# Designing a minibinder for a FAS1 domain-containing protein

Target sequence: MLRQSFAALLVAGSLAASGAAFAQSPVMVGGAPMYANKTIAQNAPEAPNLTTLVAAVKAAGLVDTLASKGPFTVFAPTDAAFAKLPKGTVETLVKPENKPTLTKILTYHVVAGDYSAERLMREARRNKGEVHLKTVEGEPLTVKMMGKKLVVIDRTGKAATIQTADVKQSNGVVHVIGSVLMPKMKPAKMG

Starting binder: DEEEEQLYYFMYLAMMMLENALKRGASPKKIREIIRKAIKTAKKYKPSKKRDKFLKYLRKELKKQ

Here is the predicted structure of the unmutated complex.
Amino acid sequence: MLRQSFAALLVAGSLAASGAAFAQSPVMVGGAPMYANKTIAQNAPEAPNLTTLVAAVKAAGLVDTLASKGPFTVFAPTDAAFAKLPKGTVETLVKPENKPTLTKILTYHVVAGDYSAERLMREARRNKGEVHLKTVEGEPLTVKMMGKKLVVIDRTGKAATIQTADVKQSNGVVHVIGSVLMPKMKPAKMG
Amino acid sequence: DEEEEQLYYFMYLAMMMLENALKRGASPKKIREIIRKAIKTAKKYKPSKKRDKFLKYLRKELKKQ
Repeated sequence: MLRQSFAALLVAGSLAASGAAFAQSPVMVGGAPMYANKTIAQNAPEAPNLTTLVAAVKAAGLVDTLASKGPFTVFAPTDAAFAKLPKGTVETLVKPENKPTLTKILTYHVVAGDYSAERLMREARRNKGEVHLKTVEGEPLTVKMMGKKLVVIDRTGKAATIQTADVKQSNGVVHVIGSVLMPKMKPAKMG
Repeated sequence: DEEEEQLYYFMYLAMMMLENALKRGASPKKIREIIRKAIKTAKKYKPSKKRDKFLKYLRKELKKQ
């Protein structure tokens, strides 16, 4: 006697496929899923394209800060973003004597508060296309509207593209960026 | 173009590290070492107005130490 299981399997398969079409996928960073119920400190080590950032955060002693309640908005440079720096820069910055400089650079990528891309776009529309964010380091970042996209402009005037926006964390949001942000340097005479 | 961007980041980071060392009270010997290394590295970049201004500044700072 042939099995009757085929008809039941086809019906269950059709319903499952319909239900799957409405499911929300996790945001992928470097090909790895990021989970909204995990902190920035838990998610970032799992992203294959953020390895330099994770190492730098550890060397600066900032892991516990990024595991704390927040909310934080983090502009996270990729490994490709760090590769734009002069060769050997990260290796130099992670030396203990350079920890204050490393901390200054890393905390310039962190803003207290929950700044989604939608919120940033809305606030930029209300302010001539720009939003000024005070970083944990203390100096402002400018988020500028460029058509339908956002760029992050540092104190040096250089723009970083947002490559992956709105990576939700339990303690904030991460925006993955294509360049390292630099706080203002003294003296102005190097230009 | 990419070399100009690399020079900019180098100059920026070198100044940040020098200022930090000064603020933290590093010895004059350590400050001079930082400046000499920055001068040596800066010379490896293609000659330019910005690079040459930076070299002038670093040499002046070295004499102050």

All structures and binding outcomes here are computed predictions, not measurements.

## Trial 1

Q: Leucine goes in place of binder Tyr9, which contacts target Leu85, Pro86, Lys158 and Met182, and phenylalanine in place of Met11, which touches target Met190. Should binding differ from the baseline, the best design so far?

A: Yes, it is predicted to be far worse, so the starting binder stays. No reliable bound structure emerges, and neither mutation can be singled out.

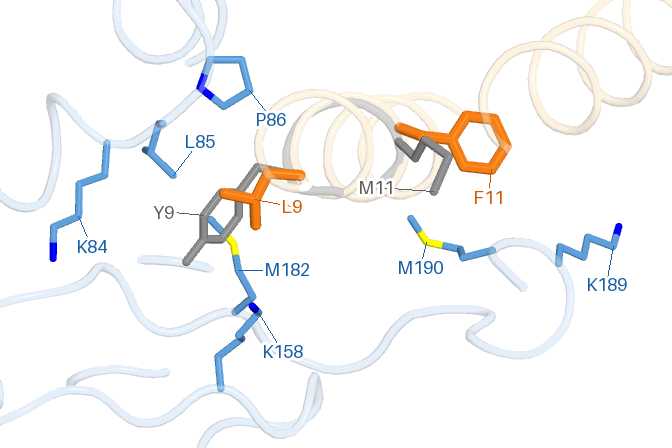
Leucine at 9 and phenylalanine at 11 near target Leu85, Met182 and Met190, with old side chains gray, new ones orange and target residues blue. Here and below, any dashes link polar atoms that lie close in one sampled model; a bond that most other predictions lack is treated as absent in the text.

## Trial 2

Q: Binder Tyr12 lies against target Thr156 and Met182 through Met185, hydrogen-bonding to the Pro183 backbone. What does methionine in its place do?

A: It enhances predicted binding and becomes the baseline. Met12 retains target Thr156, Lys184 and Met185, while binder Glu5 gains a salt bridge to target Lys158. A slimmer side chain may let the first helix settle better, outweighing the lost hydrogen bond.

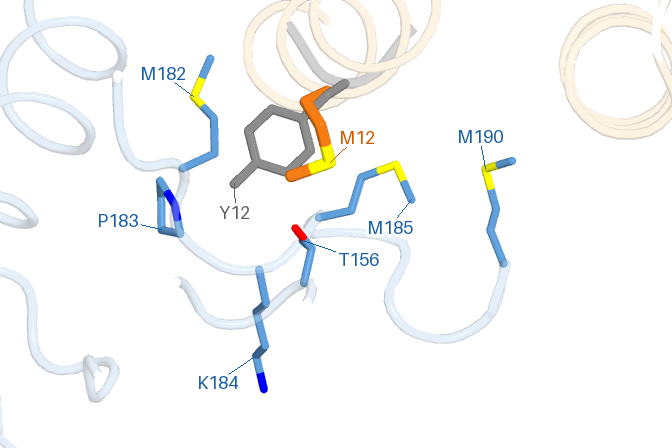
Methionine in place of Tyr12, beside target Thr156, Lys184 and Met185.

## Trial 3

Q: Binder Tyr9 now also hydrogen-bonds to the target's Val180 backbone, and Leu13 touches target Thr89, Leu93 and Met182. Is tryptophan in place of Tyr9, with glutamine in place of Leu13, worth pursuing?

A: No, predicted binding is far worse, and the pair is dropped. The binder cannot be placed with confidence. Tryptophan may crowd its site, or polar glutamine may suit its greasy neighbors poorly.

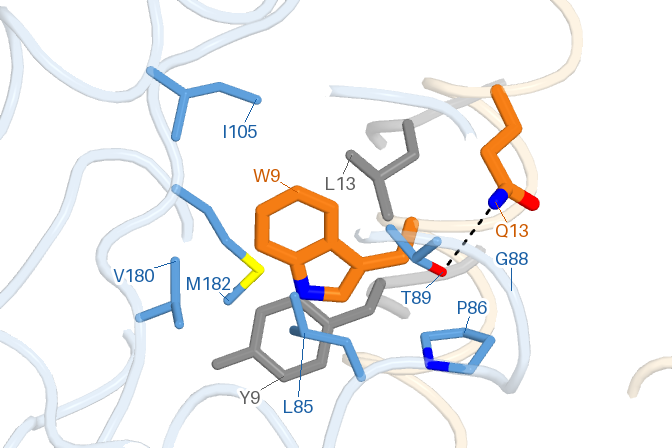
Tryptophan at 9 and glutamine at 13, near target Leu85, Thr89 and Met182.

## Trial 4

Q: Binder Glu19 touches target Lys186, and Lys53 grazes target Met190. What do aspartate in place of Glu19 and arginine in place of Lys53 do to affinity?

A: Nothing meaningful; predicted affinity holds steady and the baseline stays. Asp19 meets target Met185, and Arg53 replaces binder Tyr57 against target Met190. Both mutations preserve charge and seem merely to trade contacts.

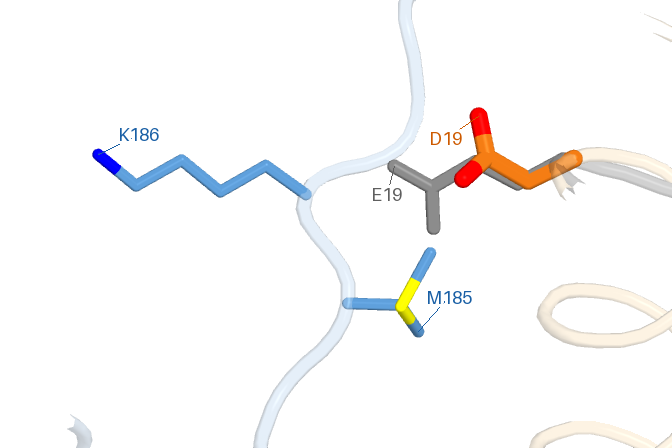
Aspartate in place of Glu19, near target Met185 and Lys186.

## Trial 5

Q: Binder Glu2 has no lasting target contact, Tyr8 hydrogen-bonds to target Asp154 and Thr156, and Leu13 touches target Thr89, Leu93 and Met182. What would you expect from leucine in place of Glu2, valine in place of Tyr8 and isoleucine in place of Leu13?

A: Expect stronger binding, probably; all three are carried forward. Leu2 brushes target Lys84, Val8 makes no persistent contact, and Ile13 keeps target Leu93 and Met182. Binder Gln6 gains contacts with target Leu85 and Pro86. Shedding another bulky ring may reseat the helix, though no mutation is isolated here.

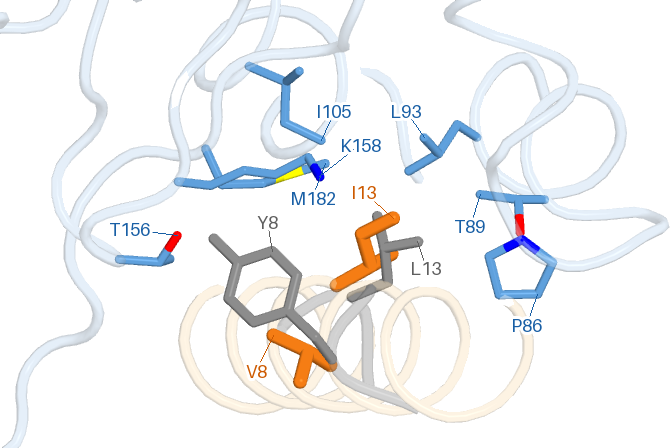
Isoleucine at 13 and valine at 8, near target Leu93, Thr156 and Met182.

## Trial 6

Q: Binder Tyr9 spans target Lys84 through Pro86, Lys158, Val180 and Met182, while Phe10 skims target Pro86. With aspartate in place of Tyr9 and leucine in place of Phe10, should binding change?

A: Yes, it should bind better, and both join the baseline. Asp9 still touches target Leu85 and Met182 and forms a salt bridge with Lys158, as binder Glu5 loses its own. Leu10 only skims target Pro86. The new charge pairing is a plausible reason, although the mutations come together.

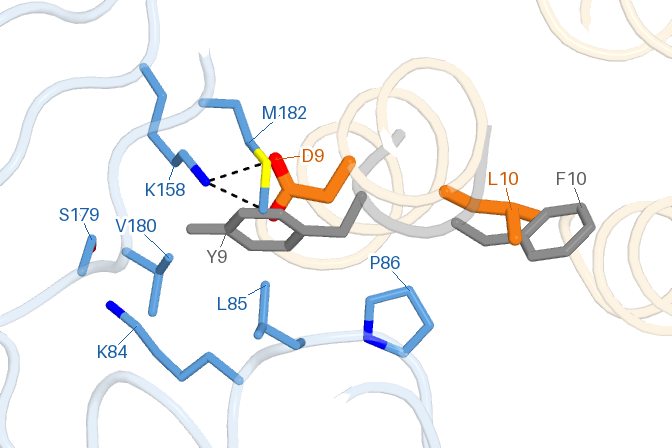
Aspartate at 9 and leucine at 10, near target Pro86, Lys158 and Met182.

## Trial 7

Q: Binder Gln6 hydrogen-bonds to the target's Lys84 backbone and rests on Pro86. How does asparagine in its place affect binding?

A: It greatly impairs predicted binding, so glutamine stays. Asn6 keeps the hydrogen bond but loses target Pro86, and binder Leu2 leaves target Lys84. Being one carbon shorter, asparagine may pull the helix out of position, but the contacts hardly explain so large a drop.

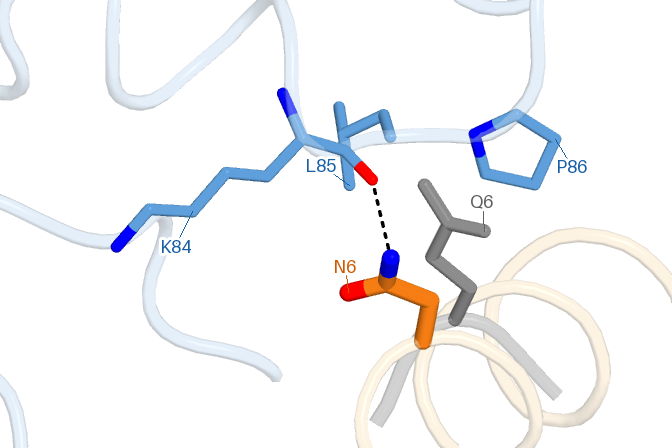
Asparagine in place of Gln6, beside target Lys84, Leu85 and Pro86.

## Trial 8

Q: Binder Glu5 touches target Lys158, Lys30 in the second helix forms a salt bridge with target Glu97, and Lys53 in the third grazes target Met190. Is it worth putting glutamine in place of Glu5, histidine in place of Lys30 and isoleucine in place of Lys53?

A: Not for binding, which is predicted to be about the same; none is kept. Gln5 still touches target Lys158, His30 only brushes target Glu97, and Ile53 has no lasting contact. The lost salt bridge appears dispensable, perhaps because water competes for it.

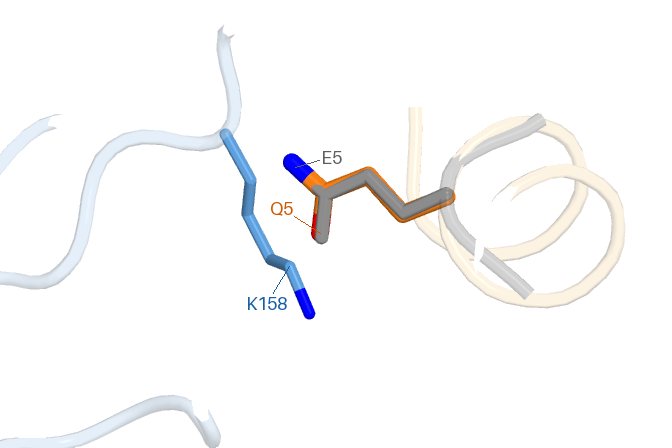
Glutamine in place of Glu5, beside target Lys158.

## Trial 9

Q: Binder Met12 contacts target Thr156, Lys184 and Met185, and Met15 contacts target Met185 and Met190. What do valine in place of Met12 and glutamate in place of Met15 do to affinity?

A: Predicted affinity barely moves, and the baseline stands. Val12 touches target Met182 and Lys184, Glu15 touches target Pro187 and Met190, and binder Val8 and Met11 reach target Lys186. This target loop may be pliable enough to accommodate different partners.

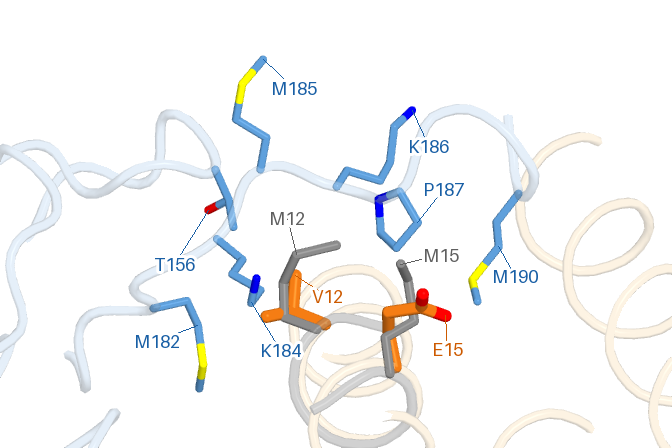
Valine at 12 and glutamate at 15, near target Met182, Lys184, Pro187 and Met190.

## Trial 10

Q: Binder Met16 nestles among target Thr101, Lys104, Ile105, Pro183 and Met185, and Lys30 pairs with target Glu97. What would you expect from tryptophan in place of Met16 and histidine in place of Lys30?

A: Expect weaker binding, likely; both are discarded. Trp16 trades target Met185 for Met182, His30 loses the salt bridge, and binder Asn20 shifts from target Glu97 and Pro100 to Thr101. Since His30 was tolerated in trial 8, the rigid ring is the likelier cause.

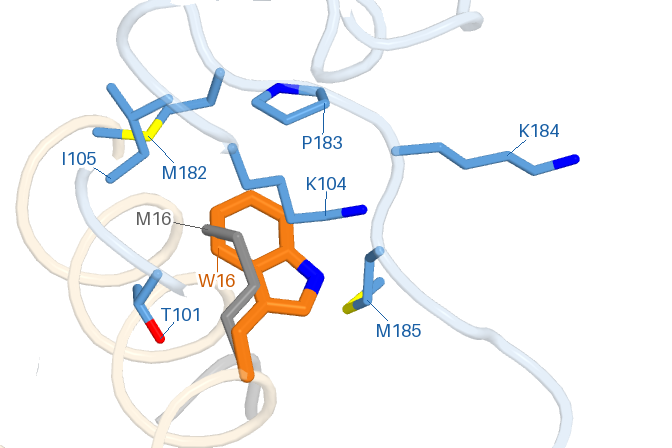
Tryptophan in place of Met16, among target Thr101, Lys104, Ile105 and Pro183.

## Trial 11

Q: Binder Met17 lies against target Thr92 and Thr101. Should leucine in its place bind any differently?

A: No, it should bind about like the baseline, which stays. Leu17 keeps target Thr101 and exchanges Thr92 for Asn98. A similarly sized hydrophobic side chain seems to serve equally well.

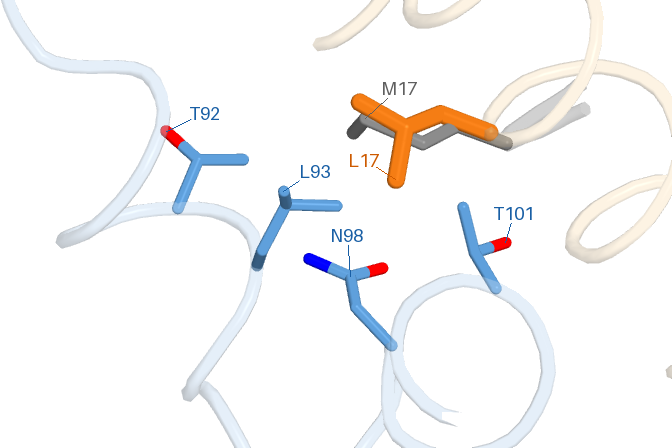
Leucine in place of Met17, near target Thr92, Asn98 and Thr101.

## Trial 12

Q: Binder Met16 sits in the pocket that includes target Ile105 and Pro183, while Lys64 has no lasting target contact. What do isoleucine in place of Met16 and leucine in place of Lys64 do?

A: They impair predicted binding and are dropped. Ile16 loses target Ile105 and Pro183, binder Asn20 again loses its hydrogen bond to target Glu97, and Leu64 stays clear of the target. Branched isoleucine probably lacks methionine's reach into the pocket.

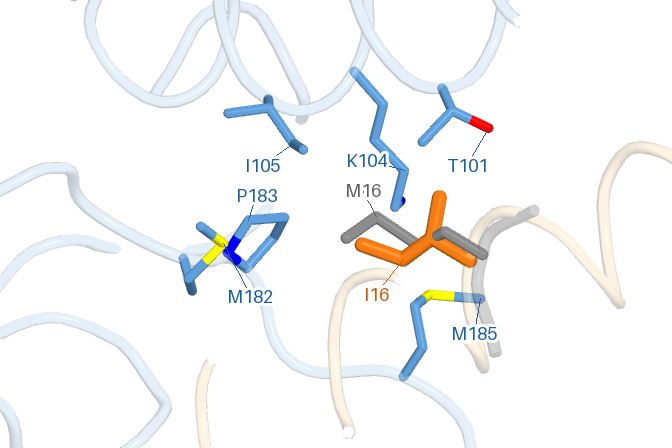
Isoleucine in place of Met16, near target Lys104, Ile105 and Pro183.

## Trial 13

Q: Binder Gln6 holds target Lys84 and Pro86, Asp9 pairs with target Lys158, and Met17 touches target Thr92 and Thr101. Is a variant with arginine in place of Gln6, asparagine in place of Asp9 and glutamine in place of Met17 worth pursuing?

A: No, it is predicted to bind far worse and is set aside. Arg6 hydrogen-bonds to the target's Ala83 backbone and loses Pro86. Asn9 reaches target Lys158 with only a hydrogen bond, and Gln17 makes glancing contacts. Adding positive charge and removing negative charge near target lysines may hurt, but the three effects cannot be separated.

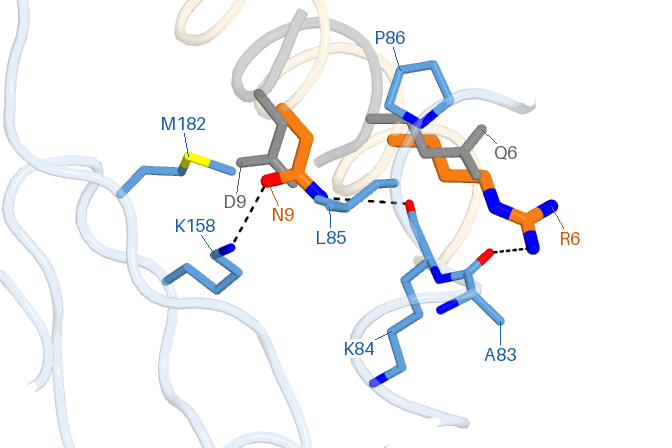
Asparagine at 9 and arginine at 6, near target Ala83, Lys84 and Lys158.

## Trial 14

Q: Binder Leu2 rests against target Lys84. What does restoring glutamate in its place do to affinity?

A: Predicted affinity holds steady, and leucine stays. Glu2 only grazes target Lys84, which binder Gln6 now lies against. This suggests that the gain in trial 5 owes more to position 8, position 13 or both.

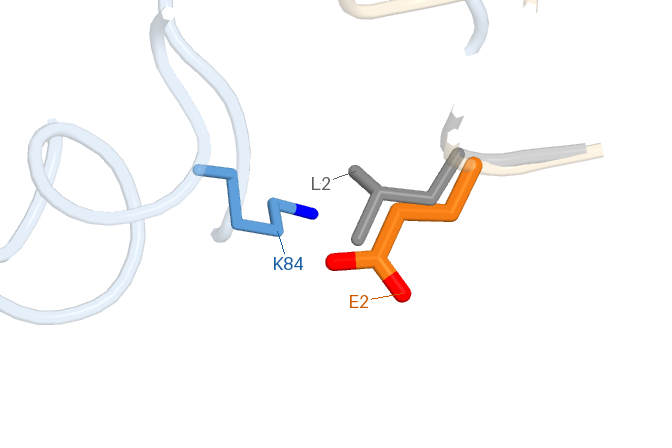
Glutamate in place of Leu2, beside target Lys84.

## Trial 15

Q: Binder Tyr57, in the third helix, touches target Met190. What would you expect from isoleucine in its place?

A: Expect roughly unchanged binding; the mutation is not kept. Ile57 makes no persistent target contact, so tyrosine's contact with the target's tail probably contributes little.

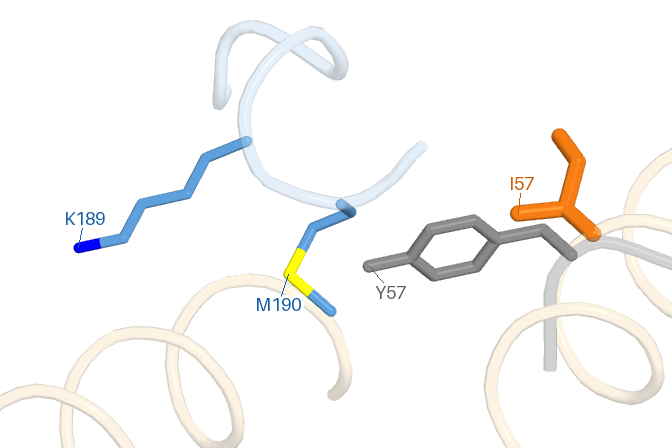
Isoleucine in place of Tyr57, near target Lys189 and Met190.

## Trial 16

Q: Binder Met12 contacts target Thr156, Lys184 and Met185. Should glutamine in its place change binding?

A: No, it should bind about the same, and methionine stays. Gln12 touches target Thr156, Met182 and Lys184 and hydrogen-bonds to the Met185 backbone. Together with valine in trial 9, this suggests that trial 2 gains from removing tyrosine's bulk more than from methionine itself.

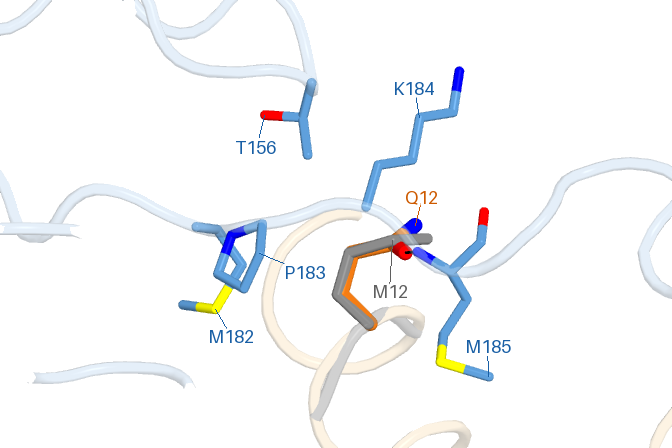
Glutamine in place of Met12, beside target Thr156, Met182, Lys184 and Met185.

## The best design and what the target wants

The best design comes from trial 6 and is predicted to bind far better than the start, with a confidently modeled interface. It carries Leu2, Val8, Asp9, Leu10, Met12 and Ile13.

Final binder: DLEEEQLVDLMMIAMMMLENALKRGASPKKIREIIRKAIKTAKKYKPSKKRDKFLKYLRKELKKQ

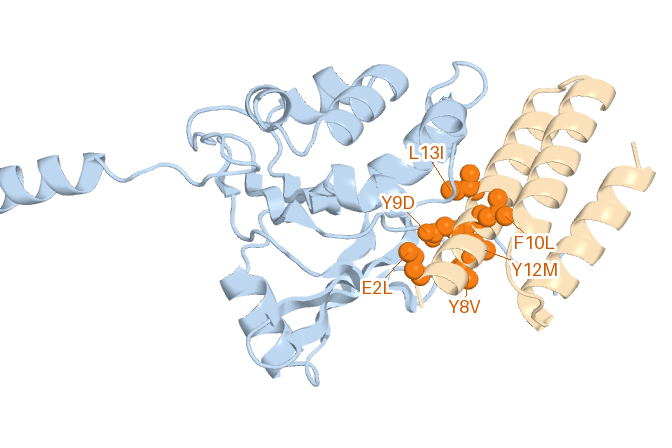
The final complex, with the target pale blue, the binder pale orange and side chains that differ from the start as orange spheres.

The predictions favor an interface carried by the binder's first helix. They favor glutamine at 6, reaching the target's Lys84 backbone and Pro86, and aspartate at 9, pairing with target Lys158. At 16 they favor long, flexible methionine against target Thr101, Lys104, Ile105 and Pro183. Position 12 accepts polar or hydrophobic side chains smaller than tyrosine. Valine at 8, isoleucine at 13 and methionine or leucine at 17 also fit. Binder positions 2, 5, 15, 19, 30, 53 and 57 tolerate the changes tried.

The clearest thing to avoid is shortening binder Gln6 to asparagine. The predictions also disfavor tyrosine at 12 and, with less certainty because other mutations accompany them, tryptophan or isoleucine at 16, an uncharged residue at 9, arginine at 6, and glutamine at 13 or 17.